Designing a minibinder against an Asp23 family protein

The target is a protein from Pseudonocardiales in the Asp23 family, which has a cell envelope-related function. The site centers on a strand running from Val95 to Ile99, flanked by helical residues including Leu75, Arg83 and Arg87 and by loops carrying Pro38, Trp71 and Thr100 to Pro105.

Target sequence, possibly a single domain: MGAADRDPADGADPTEFAEVVARAVTEHPAVARLDGGPHGVIATHLPGRRVVGVRALERGEPVEVGVVLRWGHSLPRVADELRERVRAVAGHVPVDVTITGVTAPTEETDGSGHPS

Starting binder, 93 residues: SKRRVRIQLEDGTYLDIYFFYDENGKFEGLAFRFRDENDGNPDIRPVAQKLRDDGTVEIIAYDEDGNEYVKEFEPDEDIDEEDVIRLIELARR

In silico complex, binder last:
Amino acid sequence: MGAADRDPADGADPTEFAEVVARAVTEHPAVARLDGGPHGVIATHLPGRRVVGVRALERGEPVEVGVVLRWGHSLPRVADELRERVRAVAGHVPVDVTITGVTAPTEETDGSGHPS
Amino acid sequence: SKRRVRIQLEDGTYLDIYFFYDENGKFEGLAFRFRDENDGNPDIRPVAQKLRDDGTVEIIAYDEDGNEYVKEFEPDEDIDEEDVIRLIELARR
Repeated sequence: MGAADRDPADGADPTEFAEVVARAVTEHPAVARLDGGPHGVIATHLPGRRVVGVRALERGEPVEVGVVLRWGHSLPRVADELRERVRAVAGHVPVDVTITGVTAPTEETDGSGHPS
Repeated sequence: SKRRVRIQLEDGTYLDIYFFYDENGKFEGLAFRFRDENDGNPDIRPVAQKLRDDGTVEIIAYDEDGNEYVKEFEPDEDIDEEDVIRLIELARR
């Protein structure tokens, strides 16, 4: 089953470090999506693909993540929680969190107007 | 705590900017609320905020060509909200 040298079986490569980081980040309930910023600079380039929203070149080196967050969460708390998730897979390294946006709530004006 | 600043856009709609501060009055970041979900498109958003591991906050405003204008605030530095608003207004032409 499967030849030794080519074709779709090569797509079974191990999950790359940047992809492990991306999964850890996107599993946080406050994260709506990863985002590389207006110029896509927060990214890791891998053979044949790009991990948008994660710059994670090697374990033991600084990591940067870019995210759009869902409305209704504490930004500093989410950032700290994301750093913890990233460090669980990346080790004790600096982790910068870039928030490029926050989604709009669908029920914020539910009869009460703006919050205050 | 938080402080809301409302910017009226040229089409008569609003962009709300929320400046967040901790119990000691230290700036922690910002968020925006658009009038509807279509205005939340990340590709046209005029600002990002980078919460660095060392506590530095970078506010990064983008113009329509994608040029970056950065204002850094140290962990214990008072934020200048008017400068942030002007950067955001520049990007929201």

All structures and binding effects described here are computed, not measured. Each variant is made from the best design so far, called the parent, and compared with it. Substitutions are always in the binder.

What happens with Leu30 to Tyr, where the leucine in strand 3 only grazes the target's Leu75?

Prediction: The variant ranks level with the parent and is not kept. Tyrosine also just grazes Leu75, and the binder's Glu28 gains a hydrogen bond to the target's Ser74 without evident benefit.

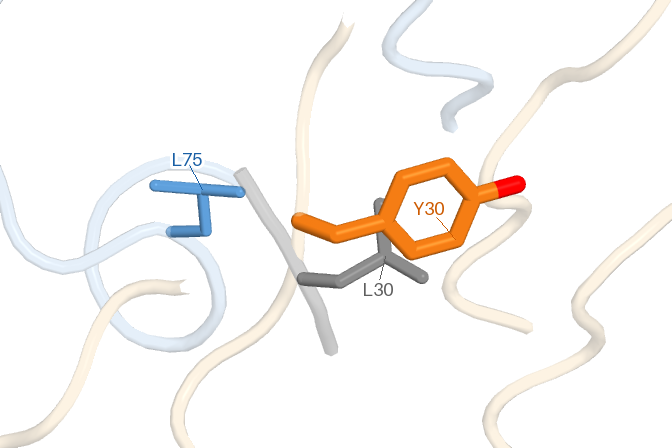
Leu30 to Tyr beside the target's Leu75, with the old side chain gray, the new one orange and target residues blue. Each close-up shows one of several predicted models, with close polar atoms joined by dashes; the description keeps to bonds found in a majority of the models.

How does Asp53 to Leu fare? This loop aspartate forms salt bridges with the target's Arg83 and Arg87, rests against Pro94 and hydrogen-bonds through its backbone to Asp96.

Prediction: It scores far below the parent, with no reliable binding pose. Leucine cannot pair with the arginines, which probably removes an anchor.

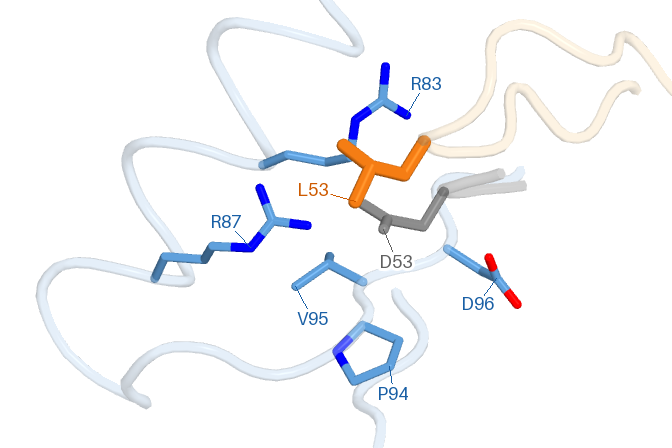
Asp53 to Leu, with the target's Arg83, Arg87 and Pro94 to Asp96.

What about Glu68 to Ala, at a strand 6 position with no lasting target contact?

Prediction: The score is essentially unchanged, and the parent stays. Alanine makes no steady contact either, so this side chain seems dispensable.

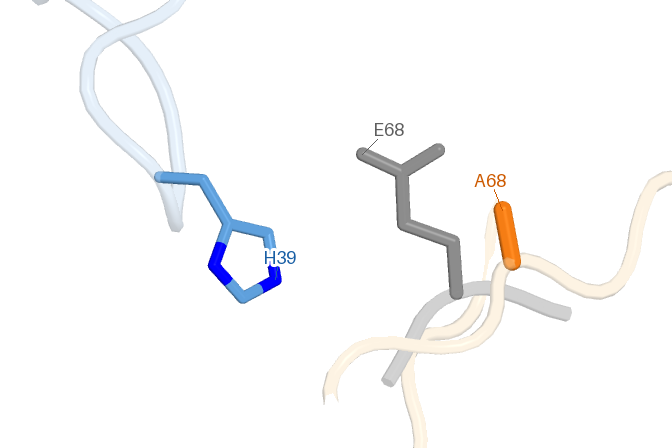
Glu68 to Ala near the target's His39.

What follows from combining Glu28 to Lys with Arg52 to His? Glu28 lies against the target's Pro76, while Arg52 touches Asp96 and hydrogen-bonds through its backbone to Arg83.

Prediction: The pair is computed to be strongly unfavorable, and the binder cannot be placed with confidence. Reversing the charge at 28 or losing arginine beside the acidic Asp96 could each be responsible.

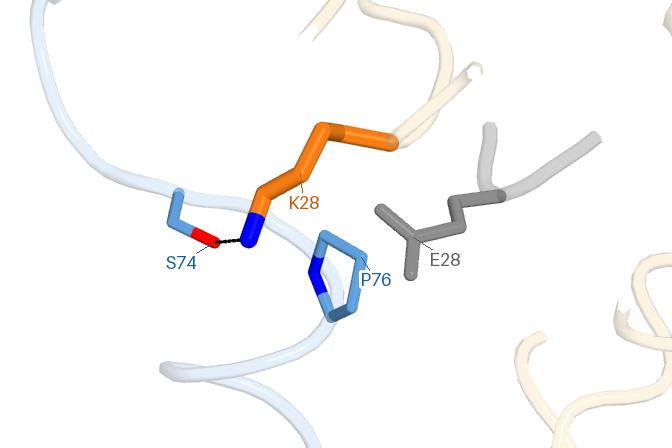
Glu28 to Lys, with the target's Ser74 and Pro76.

How do Lys50 to Ile and Arg52 to Ser perform together? Both strand 4 residues lie against the target's Asp96, and Lys50 forms salt bridges with it and Glu64.

Prediction: The variant ranks far lower and has no dependable pose. Stripping positive charge from opposite an acidic patch is the likely cause, though the substitutions cannot be separated here.

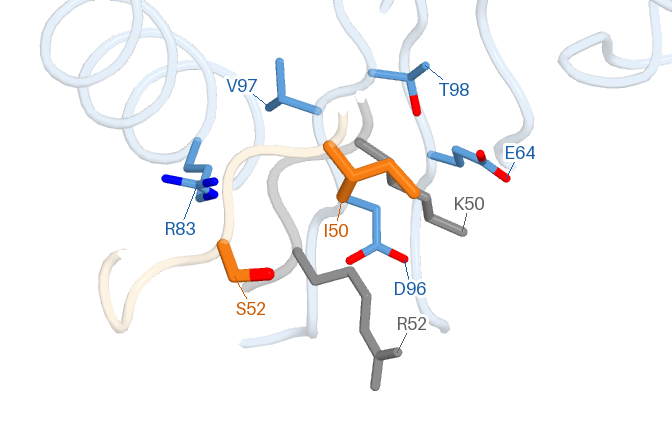
Lys50 to Ile and Arg52 to Ser, with the target's Glu64, Arg83 and Asp96 to Thr98.

What does Tyr62 to Phe do to the strand 5 ring resting on the target's Pro38?

Prediction: It scores about the same as the parent and is set aside. Phenylalanine keeps the proline contact, suggesting that the hydroxyl adds little.

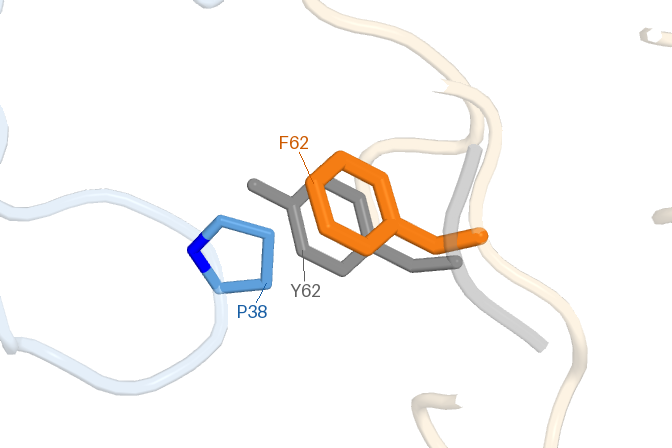
Tyr62 to Phe beside the target's Pro38.

What is the effect of Lys50 to Asn alone, at the lysine paired with the target's Glu64 and Asp96?

Prediction: The variant is far inferior by the score, and no trustworthy pose emerges. Arg52 is intact, so losing the lysine is enough. Neither asparagine nor the earlier isoleucine can form salt bridges, which points to a need for positive charge.

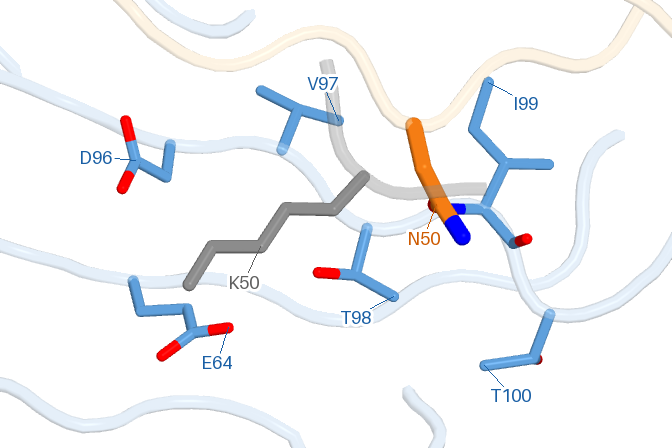
Lys50 to Asn laid onto the earlier design's pose, with the target's Glu64 and Asp96 to Thr100.

How does Arg45 to Gln fare, given that this loop arginine sits close to the target's Arg33?

Prediction: The variant scores above the parent and replaces it. Glutamine settles against the target's Gly101, and the binder's Asp43 gains a salt bridge with the target's Arg33. A neutral side chain probably relieves repulsion between the arginines.

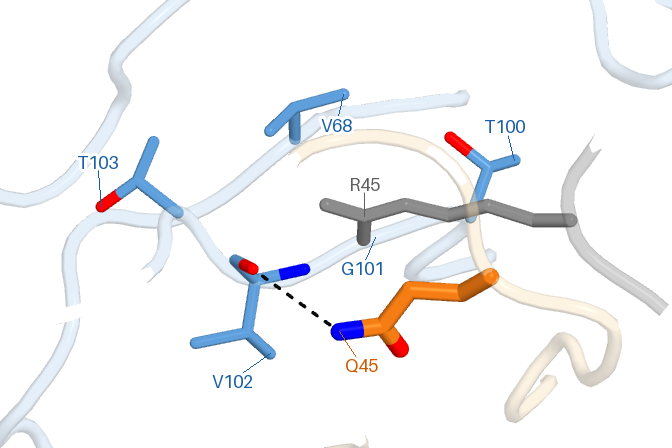
Arg45 to Gln, with the target's Val68 and Thr100 to Thr103.

What comes of Glu28 to Asp together with Ala48 to Thr? In this parent, Glu28 hydrogen-bonds to the target's Ser74 and, backbone to backbone, to Leu75. Ala48 only brushes the target's Thr98 to Thr100.

Prediction: The variant is superior by the score, and both substitutions carry forward. Aspartate preserves glutamate's contacts, threonine fits against the target's Pro38 and Thr100, and the binder's Arg33 gains contact with Ala104. Fuller packing at 48 is a plausible reason, but neither substitution is tested alone.

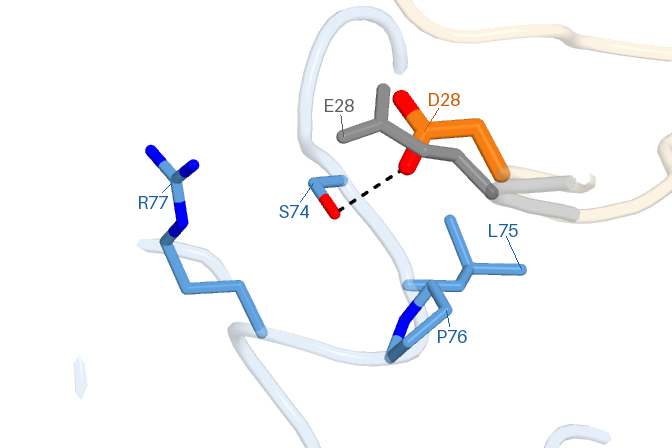
Glu28 to Asp, with the target's Ser74 to Arg77.

What happens with Gly29 to Ile, where the strand 3 glycine makes only glancing contact with the target's Leu75 and Pro76?

Prediction: It ranks far below the parent. Isoleucine does meet Leu75, but the binder's Asp28 loses its backbone hydrogen bond to that residue, and the binder's Arg33 loses its bonds to the target's Val102 and Thr103. The added bulk probably keeps the strand from seating closely.

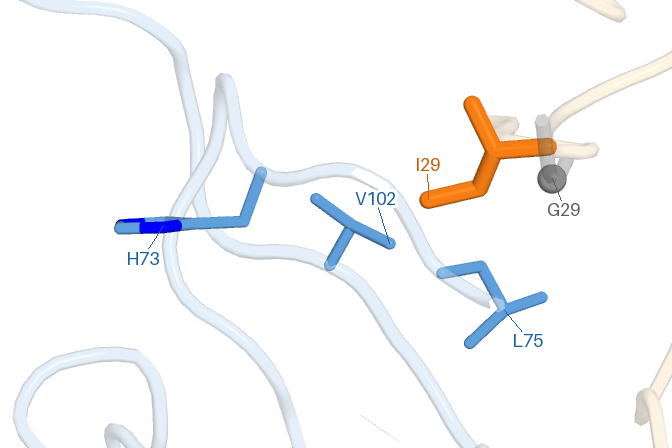
Gly29 to Ile, with the target's His73, Leu75 and Val102.

How does Asp28 to Glu combine with Arg33 to Lys? Asp28 holds the target's Ser74 and Leu75, while the binder's Arg33 hydrogen-bonds to the backbone of Val102 and Thr103 and lies along Thr103 and Ala104.

Prediction: The combination is computed to be highly unfavorable, and the pose shifts. Glu28 touches Ser74 without hydrogen bonding, lysine scarcely reaches Ala104, and bonds to the target's Val95 and His39 disappear. Lysine may be a poor stand-in for arginine's broad hydrogen-bonding head, though Glu28 could contribute.

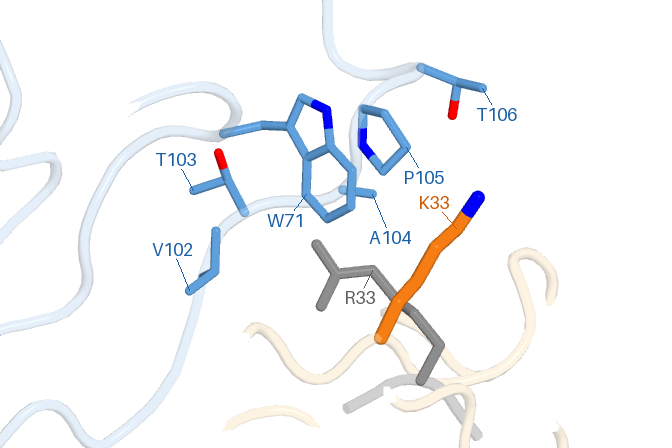
Arg33 to Lys, with the target's Trp71 and Val102 to Thr106.

What about Gln8 to Ile, in strand 1, where glutamine has no persistent target contact?

Prediction: The variant ties with the parent, near enough, and is not adopted. Isoleucine also stays clear of the target, and a new contact between the binder's Lys2 and the target's Trp71 brings no apparent gain.

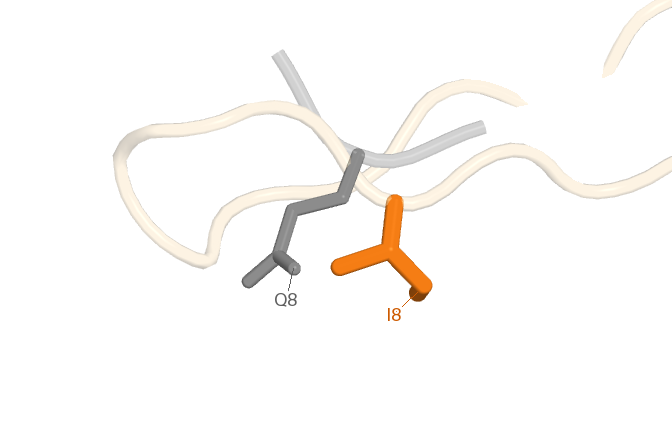
Gln8 to Ile, with no target residue close enough to draw.

What if Asp28 to Glu is paired with Arg33 to Glu, at the same positions that bond to the target's Ser74, Leu75, Val102 and Thr103?

Prediction: The variant scores far below the parent, again with a shifted pose. Glu28 keeps its hydrogen bonds this time, but Glu33 merely skims the target's Pro105, and contacts with Pro38 and His39 are lost. Since an earlier parent carries Glu28, losing arginine is the stronger suspect in both pairs, although it is never isolated.

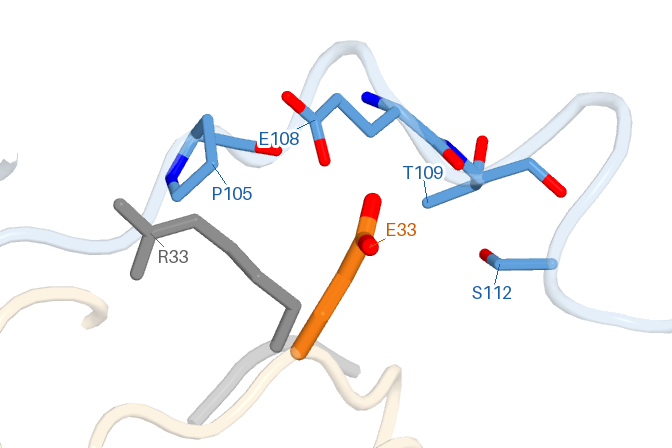
Arg33 to Glu, with the old binder laid onto the new pose beside the target's Pro105, Glu108, Thr109 and Ser112.

How does Asp28 to Thr fare alone, at the residue hydrogen-bonded to the target's Ser74 and Leu75?

Prediction: It ranks lower than the parent. Threonine touches the target's Pro76 but makes neither bond. Aspartate and glutamate can both make them, suggesting that a carboxylate suits this spot.

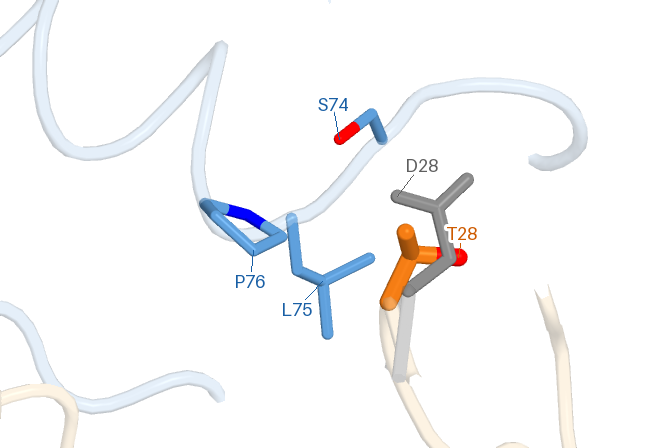
Asp28 to Thr, with the target's Ser74, Leu75 and Pro76.

What does Tyr18 to Ile do where the strand 2 tyrosine leans on the target's Trp71?

Prediction: The variant is far inferior by the score, and its placement is uncertain. A branched aliphatic side chain probably cannot replace a flat ring against tryptophan, though an effect on the binder's fold is also possible.

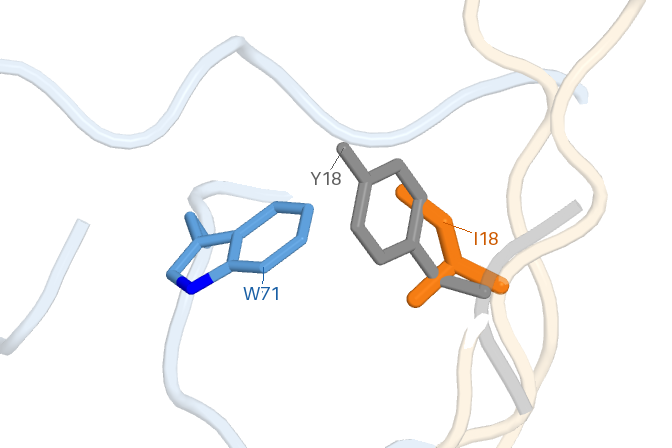
Tyr18 to Ile laid onto the earlier design's pose, beside the target's Trp71.

What happens with Phe32 to Tyr, at a strand 3 ring that makes no consistent target contact?

Prediction: The substitution is computed to be favorable and is kept. Tyrosine hydrogen-bonds to the backbone of the target's Thr100 and rests on Gly101. The added hydroxyl probably lets the ring engage this loop.

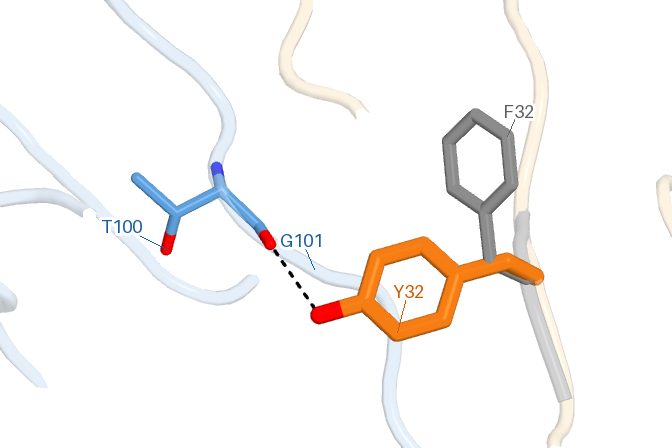
Phe32 to Tyr, with the target's Thr100 and Gly101.

The best design overall carries Glu28 to Asp, Phe32 to Tyr, Arg45 to Gln and Ala48 to Thr. It ranks far higher than the start, with a confidently predicted interface.

Final binder: SKRRVRIQLEDGTYLDIYFFYDENGKFDGLAYRFRDENDGNPDIQPVTQKLRDDGTVEIIAYDEDGNEYVKEFEPDEDIDEEDVIRLIELARR

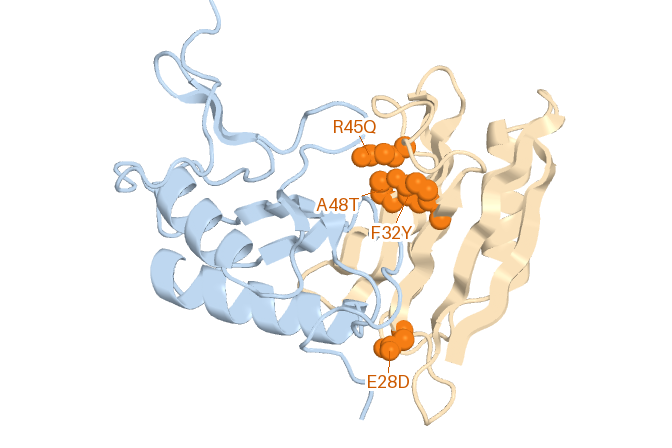
The final complex, with the target pale blue, the binder pale orange and side chains that differ from the start as orange spheres.

The predictions favor a binder whose strand 4 pairs, through the backbone of Gln49 and Leu51, with the target's Ile99 and Val97. Matching charges flank that pairing: Lys50 faces the target's Glu64 and Asp96, and Asp53 faces Arg83 and Arg87. Arg52 is best retained, though it is never changed alone.

Along strand 3, they favor an acidic residue at 28 for the target's Ser74, glycine at 29, and tyrosine at 32 and probably arginine at 33 to bond with the backbone of the target's Thr100 to Thr103 loop. Aromatic rings at 18 and 62 suit the target's Trp71 and Pro38, with threonine at 48 also packing on Pro38. Neutral glutamine suits 45, where it ends up hydrogen-bonded to the target's Asp35.

The substitutions tried at 8, 30 and 68 make little computed difference. The predictions argue against neutralizing 50 or 53, crowding 29, removing the ring at 18, or placing positive charge near the target's Arg33.